Client: What does the starting design look like, and how does it sit?

Consultant: It is a 72-residue helical minibinder against the bacterial UPF0102 protein AKJ08_1667.

Target sequence: MSRAPARPSERRARGLAAEARAAAWLEEQGWEILDRNHVCRRGEVDIVASKGDTLVFVEVRSRTGTGFGHPLESISFRKRRRVIAAATDWAVRANLLNQRFIRFDVITVIDRGEGEDELHWIEGAFDAEGAC

Starting binder: PSEEERERRFKEELIEEMRRRARRLRRRRRSAQDAEDAETLSMLANYLEENPGKTTPDSARLFLNFLRIVME

Structure prediction before any mutation:
């Protein structure tokens, strides 16, 4: 009968866990985490990391495994623009506008239940032009 | 014109457009978003002007995309 939405604390806790998992994964892959949860009025980006000459802005998604055959959803056009705007704001304020490569990645953390998870890392999920 | 000259002219035009948009935002609206957008555009324009030859293709694309977002 009740149609109460998932509590905000539950959604935030799941998102924070997925972000921490993604950040740990990136560190294991040799990336340095420069910032997390950067927010400006036009958008947000979950993780900012660097490795060599590459600066990466990462959107982290949290999912629960619910069905066979469902593909991972692409990041919407609006969300990609929010990430690009937040990335611009971050880079300007950090004075890191001379990076040779700037990349936008998506990491999806899928909770399979029973303490199991699955991590999917899409490097270059969209480009800096916001073309997607 | 050479590739380098084309890139220089594009950069100059981008600086001019960013500054024009920042001035428009400051004159027409005083919302917090307009103020933040104007500040960001001004900082980007100043960076481009003060750092000739240091802007990478990826950073230039980022700046252009931000300008497009603000213009919508």

The binder's second helix runs past the target's Arg41 and Arg42 toward Val92 and Leu97. The following loop meets target residues 98 to 100, and the third helix stretches from the target's Ile102 strand toward Arg81. All structures and binding outcomes here are computed predictions, not measurements. Every edit is to the binder, and each variant is compared with the parent, the best design so far.

Client: p.Ala32Tyr: keep or toss, binding-wise?

Consultant: Toss; predicted binding worsens. Alanine and tyrosine both rest against the target's Arg41, so the ring finds no new partner. Binder Tyr47 even gains a hydrogen bond to target Asn98, which leaves the decline unexplained by the contacts.

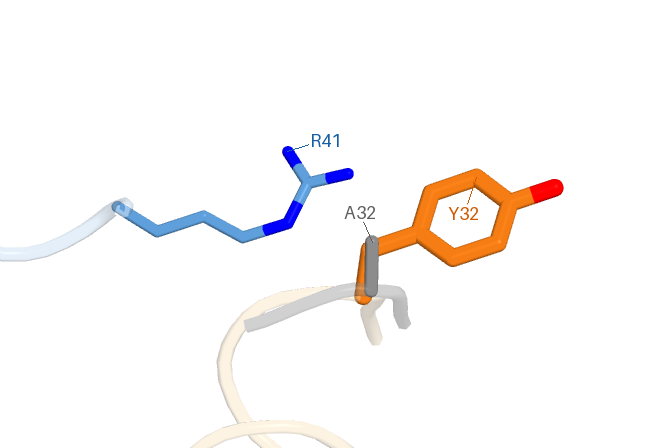
Close-up of p.Ala32Tyr beside target Arg41, with the old side chain gray, the new one orange and the target blue. Throughout, dashed lines are the polar contacts of just the one model drawn; the text follows the consensus of the predictions, so the two can differ.

Client: Does p.Glu36Leu + p.Ile69Phe + p.Glu72Asp improve binding to the target?

Consultant: No, predicted binding is far worse, and the variant has no reliable placement. In the parent, Glu36 hydrogen-bonds to the target's Arg41 backbone, Ile69 lies against target Arg42, Arg81 and Ile84, and Glu72 pairs with Arg81. Leucine cannot make that hydrogen bond and phenylalanine may be too bulky, but no edit can be singled out.

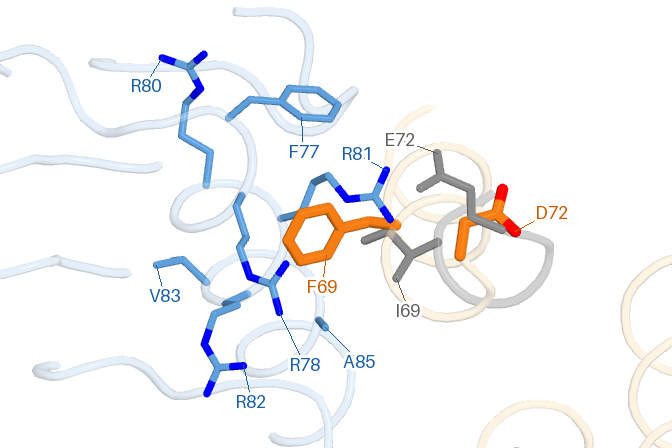
p.Ile69Phe and p.Glu72Asp, laid onto the parent's pose, near target Phe77, Arg81 and Ala85.

Client: Could p.Thr55Val weaken the interaction with the target?

Consultant: Unlikely; it is predicted to strengthen it. This loop threonine has no steady target contact, and valine only grazes the target's Asn98. Around it, though, the backbones of binder Lys54 and Thr56 gain hydrogen bonds to Asn98. Binder Tyr47 bonds to the target's Leu97 backbone as Ser59 lets go, and Leu44 and Leu62 lose some packing. Replacing a hydroxyl with a methyl may help the loop settle. This variant becomes the parent.

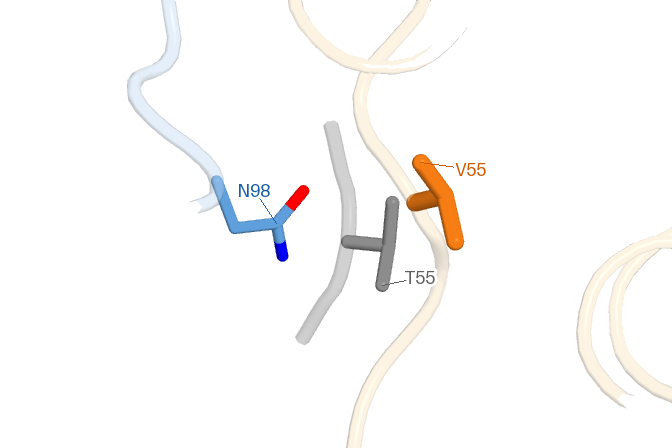
p.Thr55Val beside target Asn98.

Client: Keep or toss p.Gln33Tyr + p.Asp58Tyr + p.Leu62Gln?

Consultant: Toss; modelled binding falls sharply, and the binder shifts. Position 33 leaves the target's Arg42 for Arg78 and Arg81. Asp58 hydrogen-bonds to the target's Ile102 backbone, whereas tyrosine only brushes Arg100 and Phe101. Gln62, replacing a lightly engaged leucine, bonds to the target backbone at Arg100 and Ile102, but binder Ala32 and Glu36 lose hold of target Arg41. The new bonds apparently cannot make up for those lost.

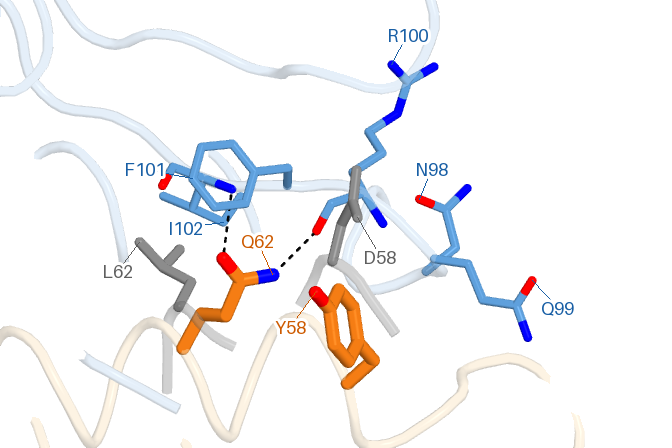
p.Leu62Gln and p.Asp58Tyr near target Arg100, Phe101 and Ile102, with the old binder laid onto the new pose.

Client: Does p.Gln33Ile + p.Thr56Ser improve binding?

Consultant: No, the prediction is roughly neutral. Isoleucine covers the target's Arg41 as well as Arg42, though binder Glu36 loses a salt bridge to Arg41. Serine retains threonine's hydrogen bonds to target Asn98 and Gln99 but, a methyl smaller, packs only against Arg100. Gains and losses may cancel, and the parent stays.

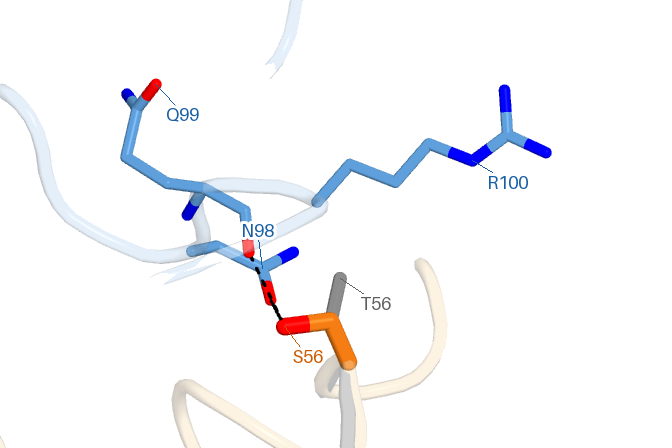
p.Thr56Ser beside target Asn98, Gln99 and Arg100.

Client: Could p.Arg23Ala + p.Thr40Ile weaken the interaction?

Consultant: Unlikely; it is expected to stay similar. Position 23, in the first helix, has no steady target contact either way. Thr40 skims the target's Thr88, Asp89 and Val92, while isoleucine presses against Asp89. A charged carboxylate is a poor partner for a hydrocarbon, which may be why closer contact earns nothing.

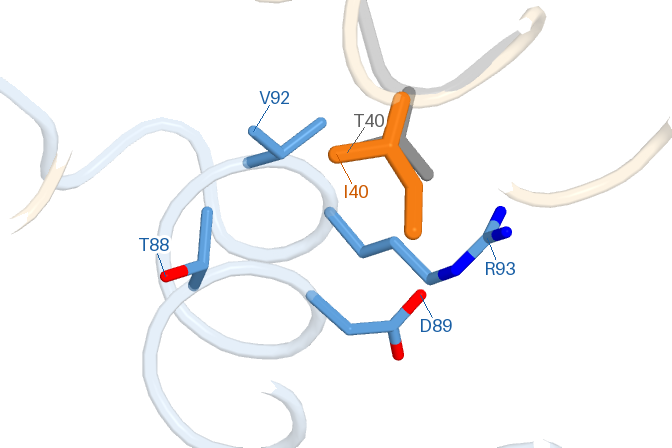
p.Thr40Ile among target Thr88, Asp89, Val92 and Arg93.

Client: And p.Arg23Ala alone: keep or toss?

Consultant: Either; predicted binding is essentially unaffected, so the parent stays. Neither side chain engages the target. This also suggests that p.Thr40Ile is close to neutral itself.

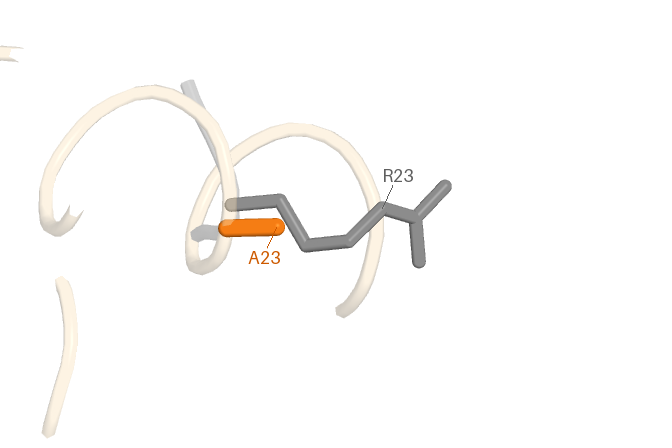
p.Arg23Ala, with no target residue near enough to draw.

Client: Does p.Gln33Ile + p.Asp37Ser improve binding to the target?

Consultant: Yes, according to the prediction. Ile33 again spans the target's Arg41 and Arg42, whose long stems suit a nonpolar neighbor. Position 37 trades its salt bridge with Arg42 for a hydrogen bond. Binder Asp34 takes over the salt bridge, and Val70 replaces Ile69 against that arginine, while Glu36 loses its charge pairing with Arg41. Since Ile33 brings no net gain alongside Ser56, Ser37 may matter, but it is never tested alone. Both edits join the parent.

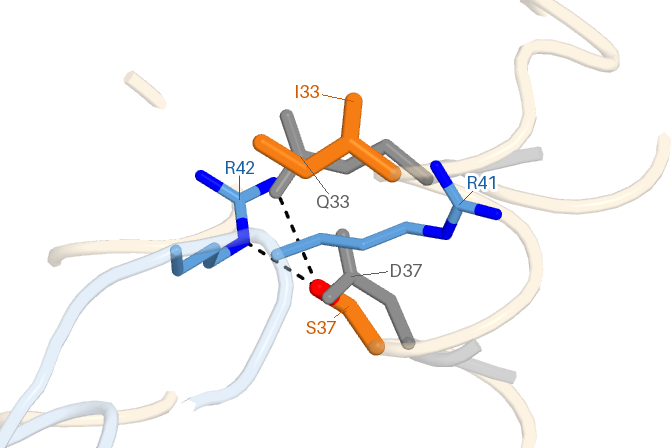
p.Gln33Ile and p.Asp37Ser beside target Arg41 and Arg42.

Client: Could p.Ile69Thr + p.Glu72Gln weaken the interaction?

Consultant: Yes, the predicted loss is large. Ile69 sits against the target's Arg81 and Ile84, whereas the smaller, polar threonine just brushes Arg42. Glutamine removes the negative charge beside Arg81 and hardly reaches it. Binder Phe66 also leaves target Ala85, and Asp34 loses its salt bridge. Both edits plausibly loosen this end of the helix.

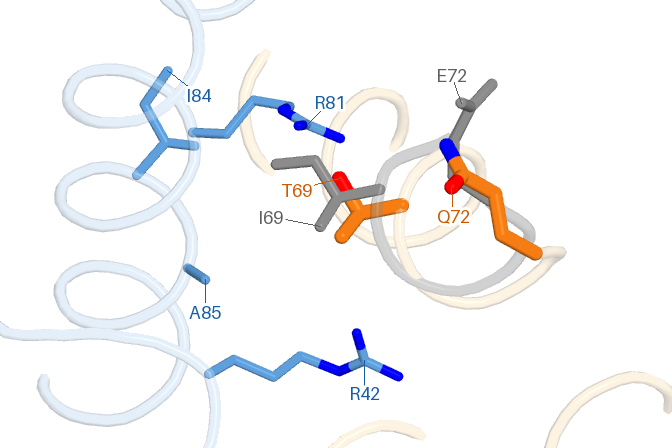
p.Ile69Thr and p.Glu72Gln near target Arg42, Arg81, Ile84 and Ala85.

Client: p.Glu36Lys + p.Phe63Ala: keep or toss?

Consultant: Toss; computed binding is much worse. Lysine removes a like-charge approach to the target's Asp89, but it forfeits the hydrogen bond to the Arg41 backbone and puts a positive charge beside that arginine. Alanine abandons the hydrophobic contact that Phe63 makes with target Leu97. Either change could be responsible.

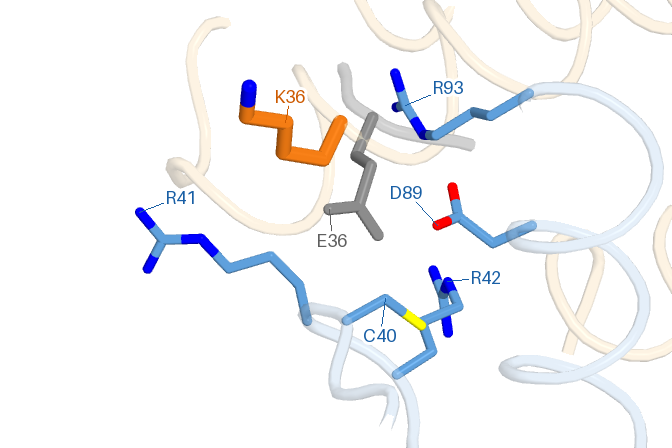
p.Glu36Lys among target Cys40, Arg41, Arg42, Asp89 and Arg93.

Client: Does p.Tyr47Trp + p.Phe63Glu + p.Arg68Lys improve binding?

Consultant: No, it is predicted to be far worse, with no dependable pose. In the parent, Tyr47 and Phe63 both lie against the target's Leu97, and Tyr47 hydrogen-bonds to its backbone. Tryptophan lacks that hydroxyl, and glutamate brings charge to a greasy patch. These seem likelier causes than replacing Arg68, which only grazes target Phe77 and Glu129.

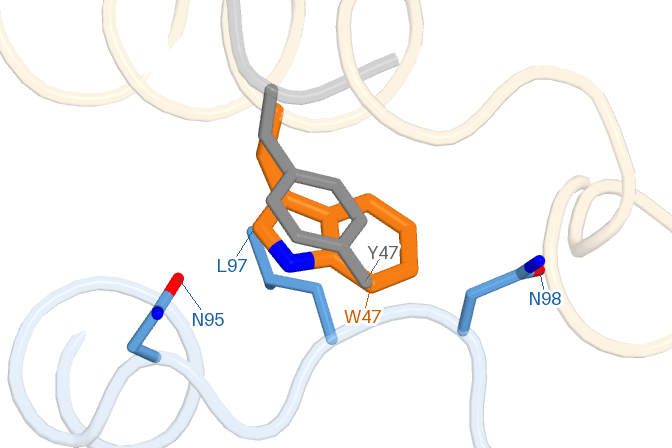
p.Tyr47Trp, laid onto the parent's pose, near target Asn95, Leu97 and Asn98.

Client: Could p.Ile69Met weaken the interaction?

Consultant: Yes, the prediction is that it does. Methionine meets the same target residues as isoleucine, Arg81 and Ile84. Binder Tyr47 and Leu62 gain some packing, but Asp34 loses its salt bridge to target Arg42. Perhaps the compact, branched isoleucine holds this region more steadily than a flexible chain.

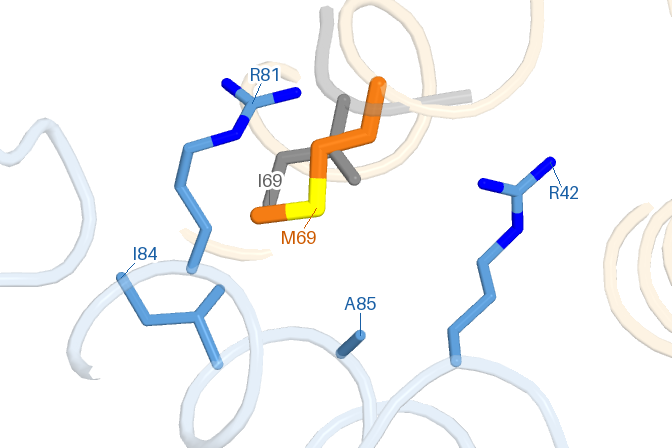
p.Ile69Met near target Arg42, Arg81, Ile84 and Ala85.

Client: Keep or toss p.Val55Ala + p.Ile69Glu?

Consultant: Toss; expected binding drops a long way. Alanine loses valine's light touch on the target's Asn98, and binder Lys54 loses its backbone bond there. Glu69 forms a salt bridge with target Arg81 but gives up the packing on Ile84, and the Asp34 salt bridge goes again. The new charge pair does not rescue the combination.

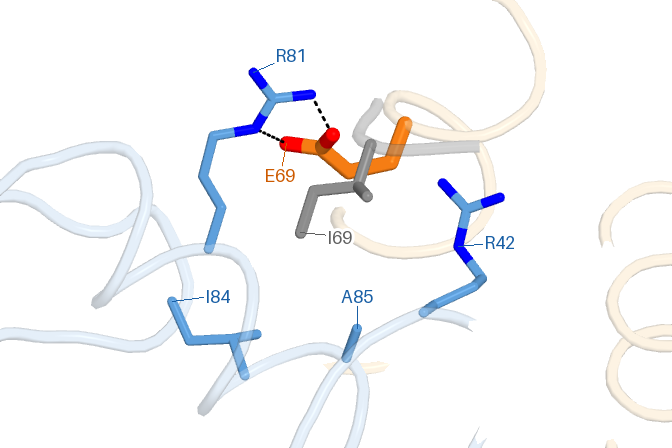
p.Ile69Glu near target Arg42, Arg81, Ile84 and Ala85.

Client: Does p.Glu36Ser + p.Ile69Leu + p.Val70Ala improve binding?

Consultant: No, it makes predicted binding worse. Serine still touches the target's Arg41 but loses the hydrogen bond to its backbone. Leucine retains target Arg81 without Ile84, and alanine gives up valine's packing on Arg42. The backbones of both Leu69 and Ala70 hydrogen-bond to Arg42, apparently too little compensation, and Asp34 again loses its pairing.

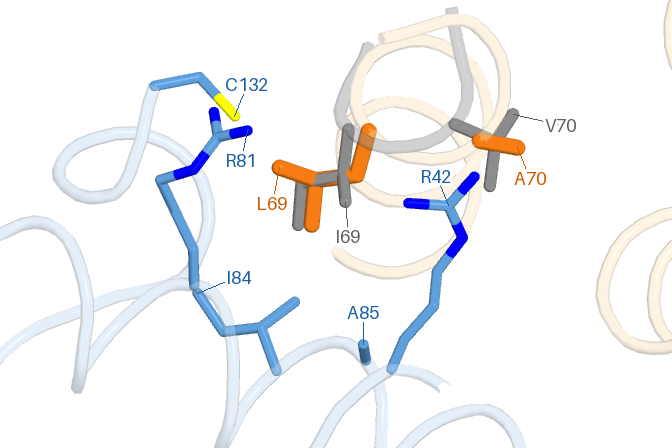
p.Ile69Leu and p.Val70Ala near target Arg42, Arg81 and Ile84.

Client: Could p.Leu62Tyr weaken the interaction?

Consultant: Yes, severely in the prediction. Leu62 lightly touches the target's Ile84, Thr88, Ile102, Phe104 and Ala128. Tyrosine looks better locally, hydrogen-bonding to Thr88 and packing against Leu97, Ile102 and Phe104. However, the binder shifts, and its Ala32 and Ile33 come away from target Arg41, with Ile33 also leaving Arg42. The rigid ring probably cannot fit without displacing the rest.

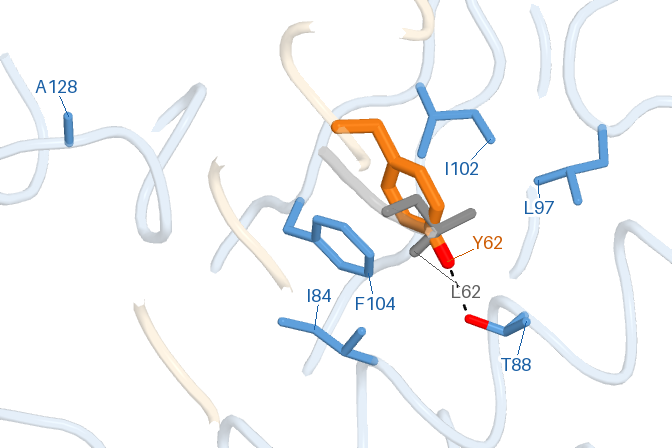
p.Leu62Tyr among target Thr88, Leu97, Ile102 and Phe104.

Client: p.Leu62Met + p.Asn65Ala + p.Glu72Asp: keep or toss?

Consultant: Keep; predicted binding improves. Methionine turns leucine's glancing contacts into packing on the target's Ile102 and Phe104, perhaps because a slender chain can bend to fit. Ala65 loses asparagine's hydrogen bond to the target's Ala128 backbone and its contact with Glu129, yet stays against Ala128. Asp72 forms a salt bridge with target Arg81, where this parent's glutamate only packs, and binder Arg68 reaches target Cys132. The three share the credit and are all carried forward.

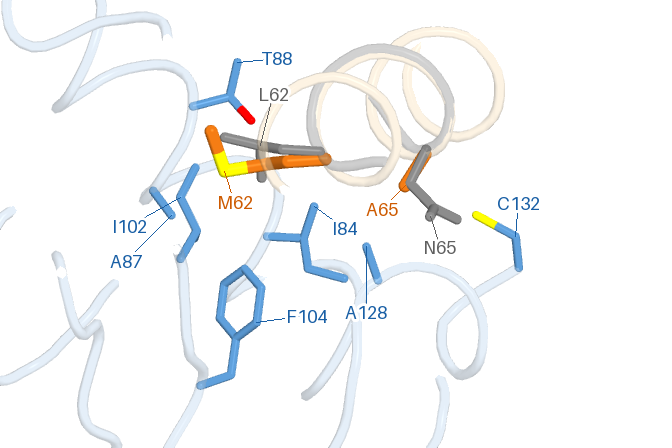
p.Leu62Met and p.Asn65Ala near target Ile102, Phe104 and Ala128.

Client: Which design comes out best overall?

Consultant: That variant, which is predicted to bind far better than the start, with a confidently modelled interface. It carries p.Gln33Ile + p.Asp37Ser + p.Thr55Val + p.Leu62Met + p.Asn65Ala + p.Glu72Asp.

Final binder: PSEEERERRFKEELIEEMRRRARRLRRRRRSAIDAESAETLSMLANYLEENPGKVTPDSARMFLAFLRIVMD

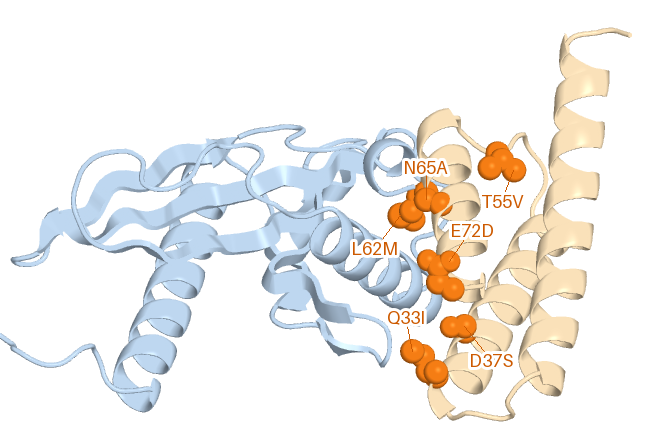
The final complex, with the target pale blue, the binder pale orange and side chains that differ from the start as orange spheres.

Client: So what does this target want from a binder?

Consultant: The predictions favor holding several patches at once. At the target's Arg41 and Arg42, they favor a small Ala32, nonpolar Ile33 and Val70, hydrogen bonds from Glu36 and Ser37, and an acidic Asp34. Around target Val92 and Leu97, the best design uses hydrophobic Met43 and Leu44 with aromatic Tyr47 and Phe63. Valine at binder position 55 appears to help its loop bond to target Asn98, while Asp58 holds the target's Ile102 backbone.

Along the third helix, they favor a flexible hydrophobic residue at 62 against target Ile102 and Phe104, and they accept alanine at 65. Isoleucine at 69 suits target Arg81 and Ile84, as every variant replacing it fares worse, and an acid at 72 complements Arg81.

They argue against tyrosine at 32 or 62 and, less directly because the edits come in groups, against losing Glu36, Asp58 or Phe63. Above all, they disfavor extra local contacts that pull the binder away from the target's Arg41 and Arg42.